# Substitutions in a minibinder against a spore coat protein U domain

A glycine was the most distinctive residue of this site: it lay in a target strand, with its backbone open to pairing and no side chain to obstruct a partner. The target was a spore coat protein U domain-containing protein from Agaricomycetes, and the binder was a 65-residue minibinder. All structures and binding effects described here were computed rather than measured.

Target sequence: MQLPFSTAIGILAAFSAVATPVAAQSCPQAAQFGVVIVSPTTLSPGDTFTVNANFTCAAQLGVNPQYTDYYIEVPVNNNGHEPPILLARRTLDASSATPLLDSFTMQLPYAYYFANTGYVVMLETTYPVTGTNGSPYSVVGGVEAPITITNI

Starting binder: MIIIKREDIKEVEIYPDKTVLNVKDKDGNTYQVIIYDTGKVRVRVKLKDGDKFFVQLQNPEIEIV

The two are predicted to dock like this:
């Protein structure tokens, strides 16, 4: 129920219906989709970088990720920019010692990048919500981490 | 369904593949309602406290009131 600009009935999937009382209050609303951190944040093609994602608040807010996808994209003003670049398609490993944490390291692809462009690493979290008859369906929400791409 | 007050729409941006409604509510939260020509809608949200996220819908009804 956290869509801020209305009681928009058509966006029930965007929020947990009622967050757990204490856990919801201690987690920022965005963290229901995960918290993504990229290191380093200034990159050139071929540079090694690490993406870390934390889904602890997602779990506390009742979001159970089915899929987590990571892209490089320009969220809004992509005026002729290439489509999103897929970095990784992942799922959380329930058998891991840290099942709510995700981490991977890769090299920035040798793609065509534009100068002065607002690139982000985008985490897209796909998760189930309850449908009108109680049957589940999957929706997508996410978070972004800005990066700077140089030497292009 | 996405319900948007007409007075809250501050800007409309037109791109080859999408239209963006830049919305600011009375509480200071901002939204970019990105309507793709495929019927995908992504709403990028920035709450007044700085918390940022997006949600994505397929072929939602959008009503401007």
């Amino acid at each position: 129920m956290q869509l801020p600009f209305s009681t928009a009935i058509g966006i029930l999937a965007a929020f947990s219906a009622v967050a757990t009382p204490v856990a919801a209050q201690s987690c920022p609303q965005a963290a229901q989709f995960g918290v993504v951190i990229v290191s380093p944040t200034t990159l050139s093609p071929g540079d090694t970088f690490t993406v870390n994602a934390n889904f602890t608040c997602a779990a506390q807010l009742g979001v159970n990720p089915q899929y987590t996808d990571y892209y490089i994209e320009v969220p809004v003003n992509n005026n002729g920019h290439e489509p999103p670049i897929l970095l990784a398609r992942r799922t959380l490993d329930a058998s891991s010692a840290t099942p709510l944490l995700d981490s991977f390291t890769m090299q920035l692809p040798y793609a065509y990048y534009f100068a002065n462009t607002g690139y982000v690493v985008m985490l897209e979290t796909t998760y189930p919500v309850t449908g009108t008859n109680g049957s589940p369906y999957s929706v997508v929400g996410g978070v972004e981490a800005p990066i700077t791409i140089t030497n292009i | 369904m996405i319900i948007i007050k007409r007075e809250d729409i501050k800007e409309v941006e037109i791109y080859p593949d999408k239209t963006v409604l830049n919305v600011k509510d009375k509480d200071g939260n901002t939204y970019q309602v990105i309507i793709y020509d495929t019927g995908k809608v992504r709403v990028r949200v920035k709450l007044k406290d700085g918390d940022k996220f997006f949600v994505q819908l397929q072929n939602p009804e959008i009503e401007i009131v």

In the starting model that glycine, G142, paired with the backbone of binder F54, while target V140 paired with binder Q56. Both binder residues belonged to strand 6. From strand 5, binder R42 and R44 reached target glutamates, and binder Y15 and K18 met the target loop around V76.

1. Scored against the target, F53->M gave a large loss in predicted affinity. The phenylalanine, on strand 6, had rested against target Q29, A30 and F33, and with methionine the binder could not be placed reliably. Methionine is hydrophobic too, so this helical patch probably needed the shape or rigidity of a ring as well. The starting design remained the incumbent.

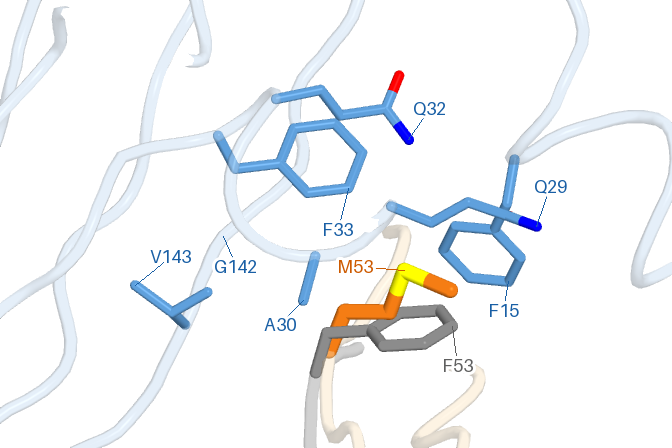
F53->M beside target Q29, A30 and F33, with the old side chain gray, the new one orange and the target's residues blue. The close-ups each come from a single predicted structure, whose polar contacts are dashed; only those that persist from model to model count as bonds in the text.

2. The affinity of the L47->N candidate was estimated to be higher than the incumbent's. Leucine, on strand 5, had only grazed target Q29, whereas asparagine formed a hydrogen bond with it. An amide is a natural partner for glutamine, which plausibly explained the gain. Elsewhere, binder I3 came against target A8, and binder D51 lost its hydrogen bond to the backbone of target A30. The substitution was carried forward.

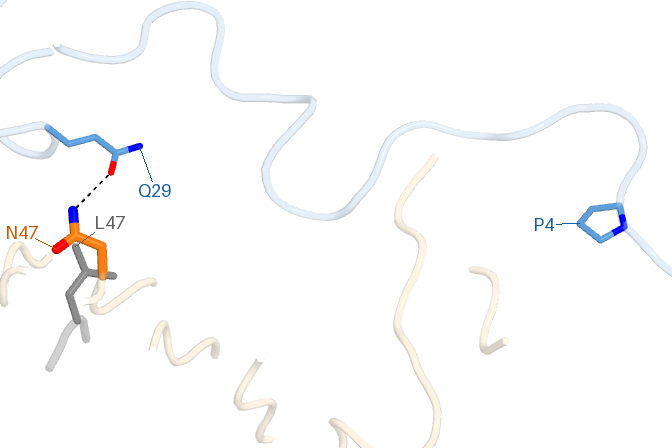
L47->N with target P4 and Q29.

3. With Y15->D/D17->T/L57->I, predicted binding went down sharply. Binder Y15, on strand 2, had lain against target V76 and N77, and loop residue D17 had brushed target N78. None of the new side chains held a lasting contact, though L57 had held none in the incumbent either. The binder shifted, and its K18 lost its hydrogen bonds to target V76 and N78. Removing the tyrosine may have loosened that edge, but its effect was not isolated.

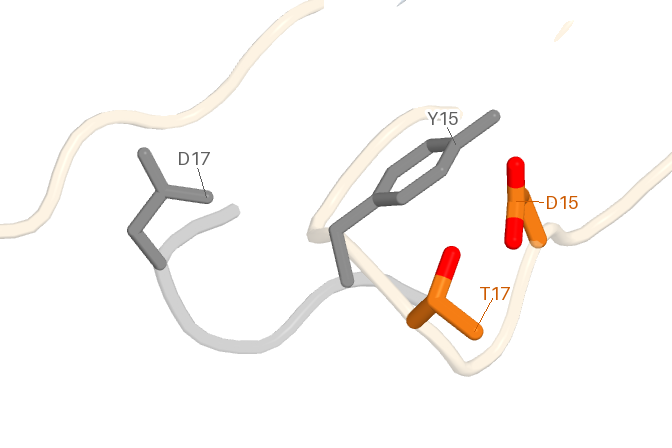
Y15->D and D17->T, with the old binder laid onto the new pose and no target residue near enough to draw.

4. Candidate Y15->K/Y31->F/F53->V was predicted to be strongly affinity-lowering. Binder Y15 had covered target V76 and N77, Y31 on strand 4 had met target I11, and F53 had sat among target F15, Q29, A30 and F33. No dependable arrangement emerged for the candidate. Valine's short reach at 53 was a reasonable suspect, given the methionine result, but the other changes could have contributed.

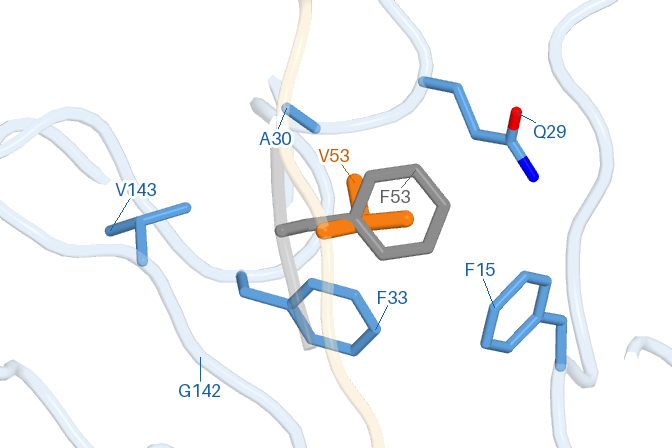
F53->V, laid onto the earlier design's pose, near target F15, Q29, A30 and F33.

5. M1->I, assessed against the target, gave essentially no change in computed affinity. The binder's first residue had skimmed target A8 and I9, and as isoleucine it skimmed target S6 instead, while binder I3 left target A8. Exchanging hydrophobic side chains at such a lightly engaged terminus apparently mattered little, and the incumbent stayed.

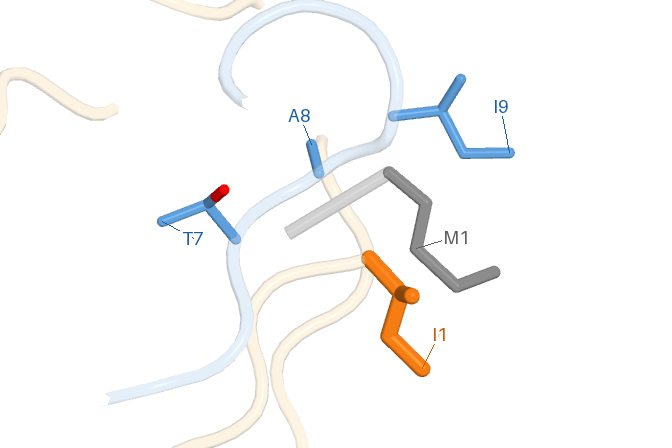
Binder M1->I near target T7, A8 and I9.

6. The estimated affinity of R42->Y/V43->K/V55->F fell far below the incumbent's. On strand 5, R42 had formed salt bridges with target E73 and E124, and V43 had touched target I11. On strand 6, V55 had met target F15 and F33. The new complex was too uncertain to interpret. Lost charge pairing, a lysine in hydrophobic surroundings and crowding by the new phenylalanine were all possible causes.

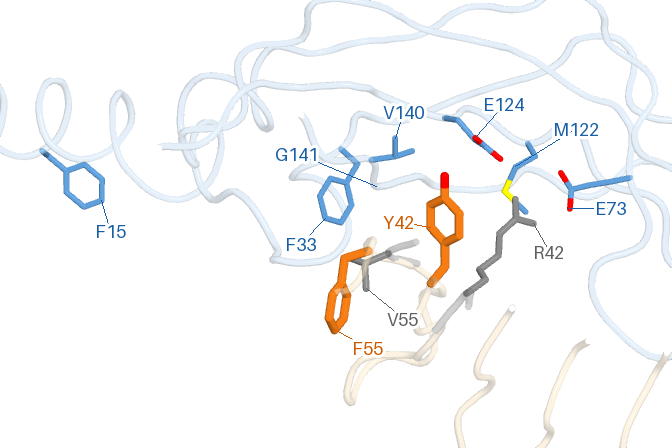
V55->F and R42->Y with target F15, F33, E73, M122 and E124.

7. Modelled binding dropped steeply with Y15->R/F54->T/Q56->Y. Binder F54 had spread over target M122, E124 and G141 to V143, Q56 had leaned on target V140, and Y15 had met the target's V76 loop. The candidate found no convincing placement. Threonine suits a strand, but it probably could not cover the surface that the target's glycines left open. Its share of the loss could not be separated from the others.

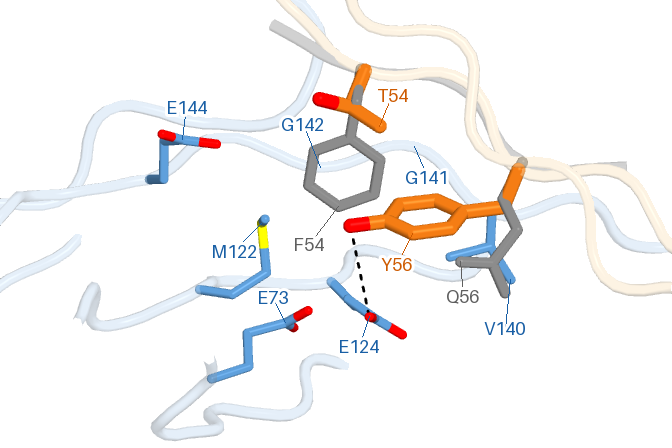
F54->T and Q56->Y near target M122, E124, V140, G141 and G142.

8. Candidate I3->S/D25->E/Y36->W was predicted to be affinity-enhancing. The binder shifted and engaged the target's N terminus. On strand 1, I3 had touched target A8, whereas S3 lay against target Q2 and paired with it backbone to backbone. On strand 3, D25 had lacked a stable partner, but the longer E25 hydrogen-bonded to the backbone of target M1. Binder I2, Y31 and V43 also gathered around that methionine, while V55 left target F15. On strand 4, Y36 had grazed target P75, and W36 made no persistent contact. Capturing the terminus probably explained the gain, though no single substitution could be credited. All three were carried forward with N47.

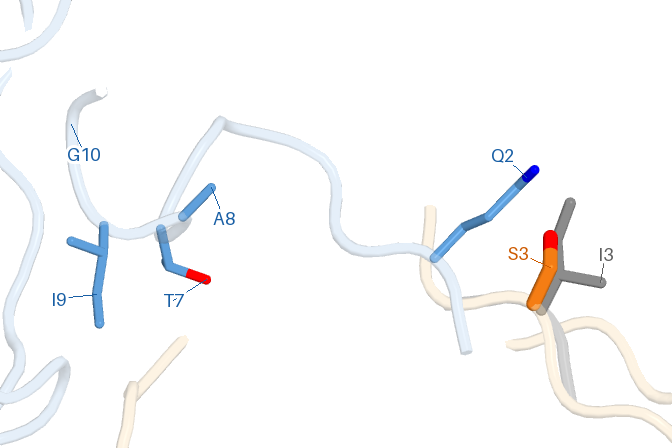
I3->S with target Q2, T7, A8 and I9.

9. Against the target, I34->F/R42->E/D51->H showed a large loss in calculated affinity. Binder I34, on strand 4, had been marginally in touch with target P75 and V76. D51, on strand 6, had met target P28 and A30 and hydrogen-bonded to the backbone of Q29. No trustworthy complex resulted. Reversing the charge at binder position 42, opposite target E73 and E124, suggested repulsion, although that change was not tried alone.

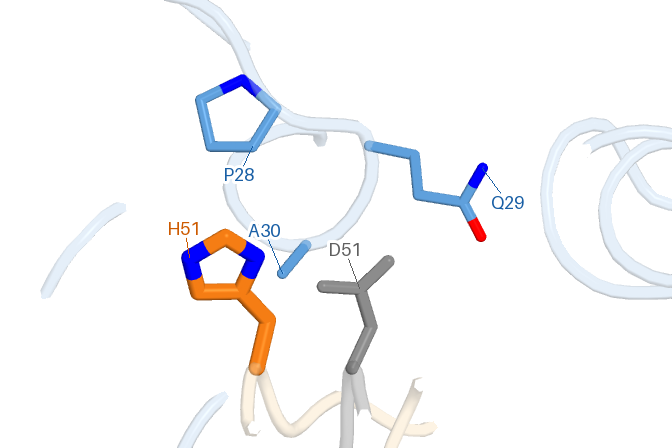
D51->H beside target P28, Q29 and A30.

10. For F53->Y/F54->I/Q56->N, affinity was estimated to be much lower than the incumbent's. These strand 6 changes added a hydroxyl near target F33, removed the ring over target G141 and G142, and shortened the amide beside target V140. Each looked fairly conservative, yet together they left the binding mode unresolved, suggesting that this strand depended on a close fit of its side chains.

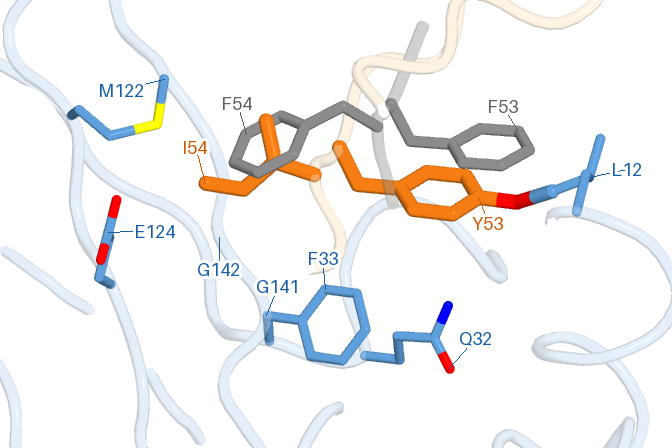
F54->I and F53->Y with target F33, M122, G141 and G142.

11. With V20->I/R44->K/F54->W, expected binding went down markedly. Binder R44 had lain along target P75 and V76 and formed a salt bridge with E144, but lysine scarcely reached P75. Tryptophan at 54 kept the backbone pairing with target G142, gaining V140 but losing V143 and E144. Position 20, on strand 3, lost its faint contact with target V76. As the binder shifted, its K18 also left V76, and its Y15 left target N77. Conserving charge and aromatic character was apparently not enough in this combination.

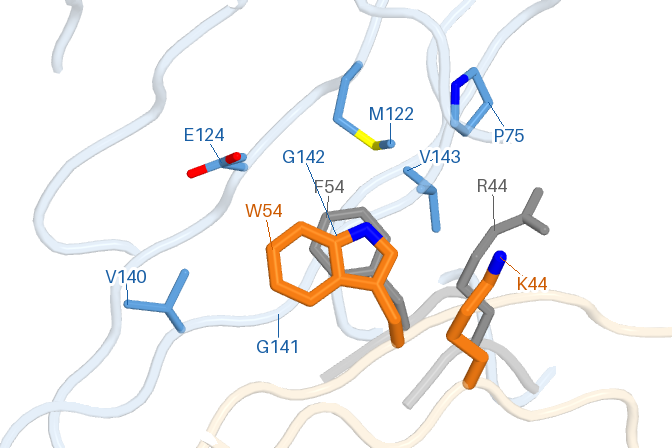
F54->W and R44->K with target P75, M122, V140 and G142.

12. Q56->A was classed as strongly affinity-lowering in the prediction. Glutamine had both rested against target V140 and paired with its backbone, and with alanine the binder had no well-defined position. Alanine can make the same backbone hydrogen bond, so the glutamine side chain itself seemed to matter, perhaps by covering the valine and supporting the strand pairing.

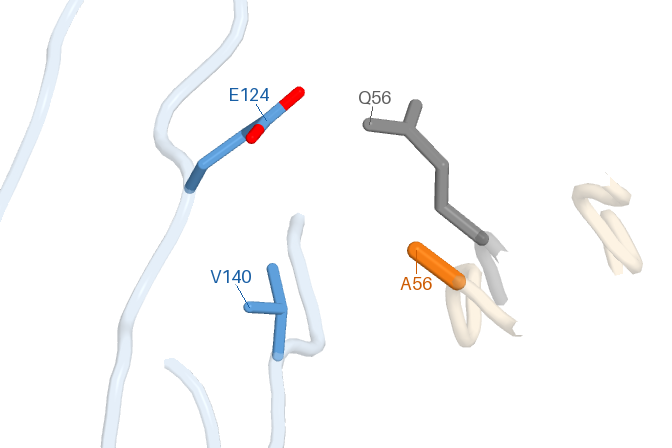
Q56->A near target E124 and V140.

13. V20->I, scored alone, gave a loss in predicted affinity. Either side chain made only glancing contact with target V76. However, binder Y15 drew away from target N77 and binder K18 no longer lay against V76, while binder V55 picked up target I9. The extra carbon may have disturbed the neighbours holding the target loop. This loss was smaller than in candidate 11, suggesting that the other substitutions there had added to the damage.

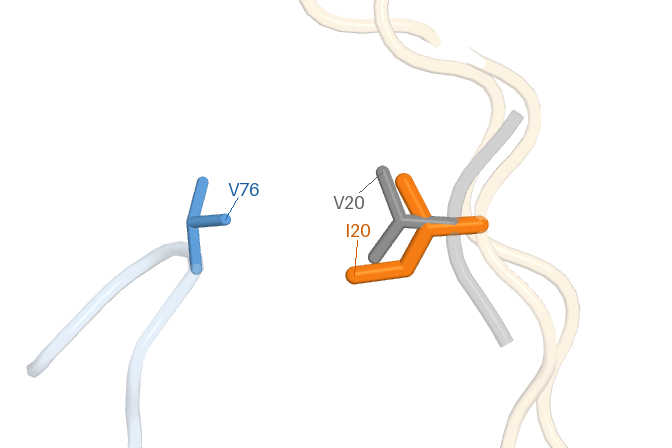
V20->I beside target V76.

14. The R44->G candidate's affinity was estimated to be far below the incumbent's. Glycine removed both the aliphatic stretch that had met target P75 and V76 and the charge that had paired with target E144, and no reliable complex was obtained. Glycine can also weaken a strand. Together with lysine's poor contact in candidate 11, this suggested that arginine's reach and guanidinium group suited the position.

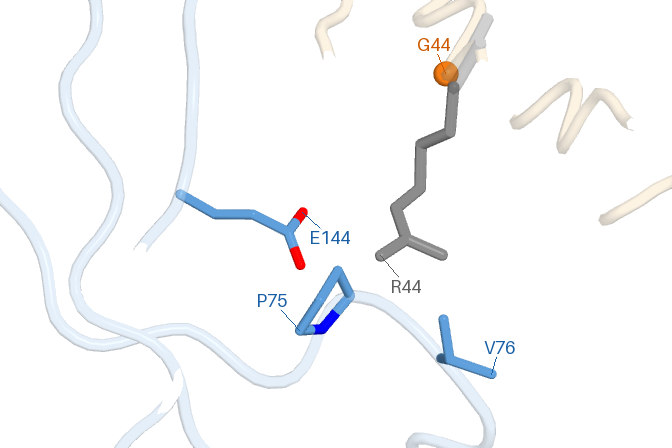
R44->G with target P75, V76 and E144.

15. Computed binding fell heavily with F53->Y/V55->I/Q56->D. Tyrosine kept the contacts with target Q29, A30 and F33, and isoleucine kept target F33 but lost T7. Aspartate preserved the pairing with target V140, yet placed a negative charge near target E124. Binder R42 parted from target E73 and M122, and binder N47 lost its hydrogen bond to Q29. New contacts from binder V20 to target V76 and binder V43 to target L3 did not compensate. Repulsion at the acidic patch was a plausible cause, though it was not isolated.

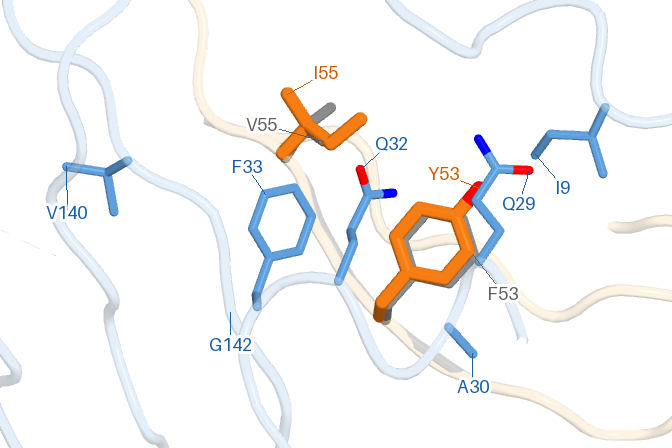
F53->Y and V55->I near target I9, Q29, A30 and F33.

16. Candidate E25->N/R42->V/L57->N was modelled as severely affinity-lowering. In the incumbent, E25 had held the backbone of target M1, R42 had bridged target E73 and E124, and L57 on strand 6 had nestled against target P4 and F5. The candidate's placement was doubtful. Valine could not replace the salt bridges, and asparagine was a poor match for proline and phenylalanine, so several losses may have combined.

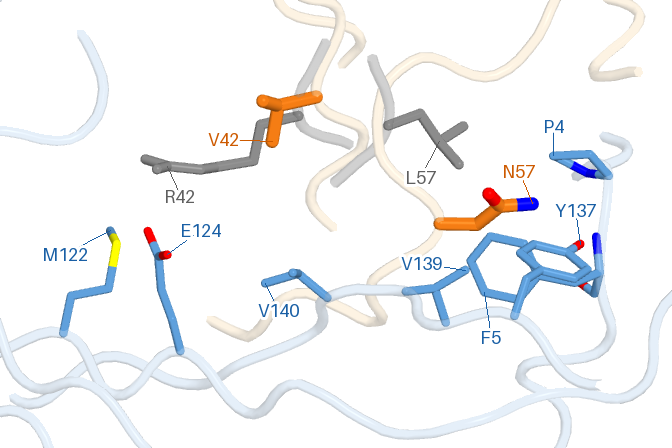
R42->V and L57->N, laid onto the earlier design's pose, with target P4, F5, M122 and E124.

17. Y15->P/F53->T/L57->I, evaluated against the target, gave a large loss in predicted affinity. The replaced residues had met, respectively, target V76 and N77, the helical patch around target F33, and target P4 and F5. No credible geometry remained to inspect. Proline may have disrupted binder strand 2, and threonine lacked the ring at 53, but the individual effects were unresolved.

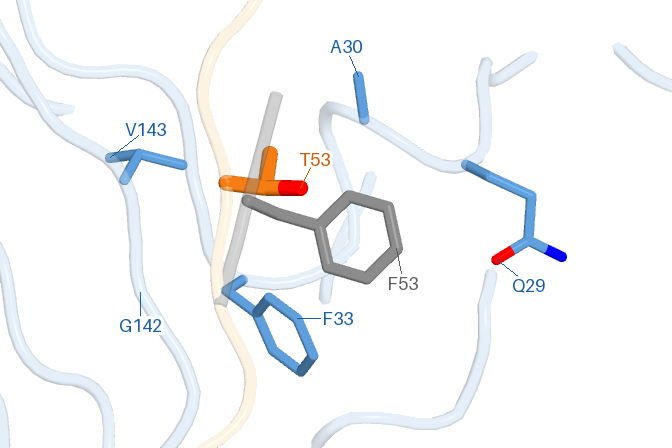
F53->T with target Q29, A30 and F33.

The best design overall was candidate 8, which carried I3->S/D25->E/Y36->W/L47->N and was predicted to bind far better than the start, with a confidently modelled interface.

Final binder: MISIKREDIKEVEIYPDKTVLNVKEKDGNTYQVIIWDTGKVRVRVKNKDGDKFFVQLQNPEIEIV

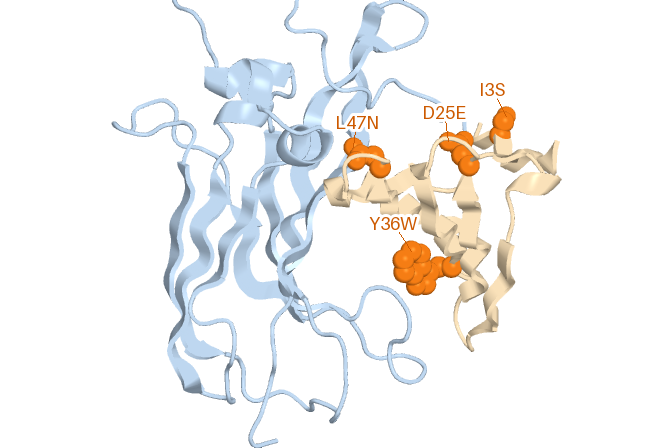
The whole final complex, with the target pale blue, the binder pale orange and the side chains that differ from the start as orange spheres.

The predictions favored a binder whose strand 6 paired with target V140 and G142, with glutamine at 56 and phenylalanines at 53 and 54. The case was firmest for F53 and Q56, since F54 was only changed alongside other residues. They also favored arginines at binder positions 42 and 44, facing target E73, E124 and E144, although only R44 was tested alone.

Around that core, the preferred binder offered an amide at 47 to target Q29, held the target's V76 loop with Y15 and K18, and kept hydrophobic V55 against target F33 and L57 against target P4 and F5. It also engaged the target's N terminus through S3 and E25, with I2, Y31 and V43 around the methionine. The predictions argued against acidic side chains near target E124, removing the strand 6 rings, trimming binder position 44 or 56, and adding even a little bulk at binder position 20.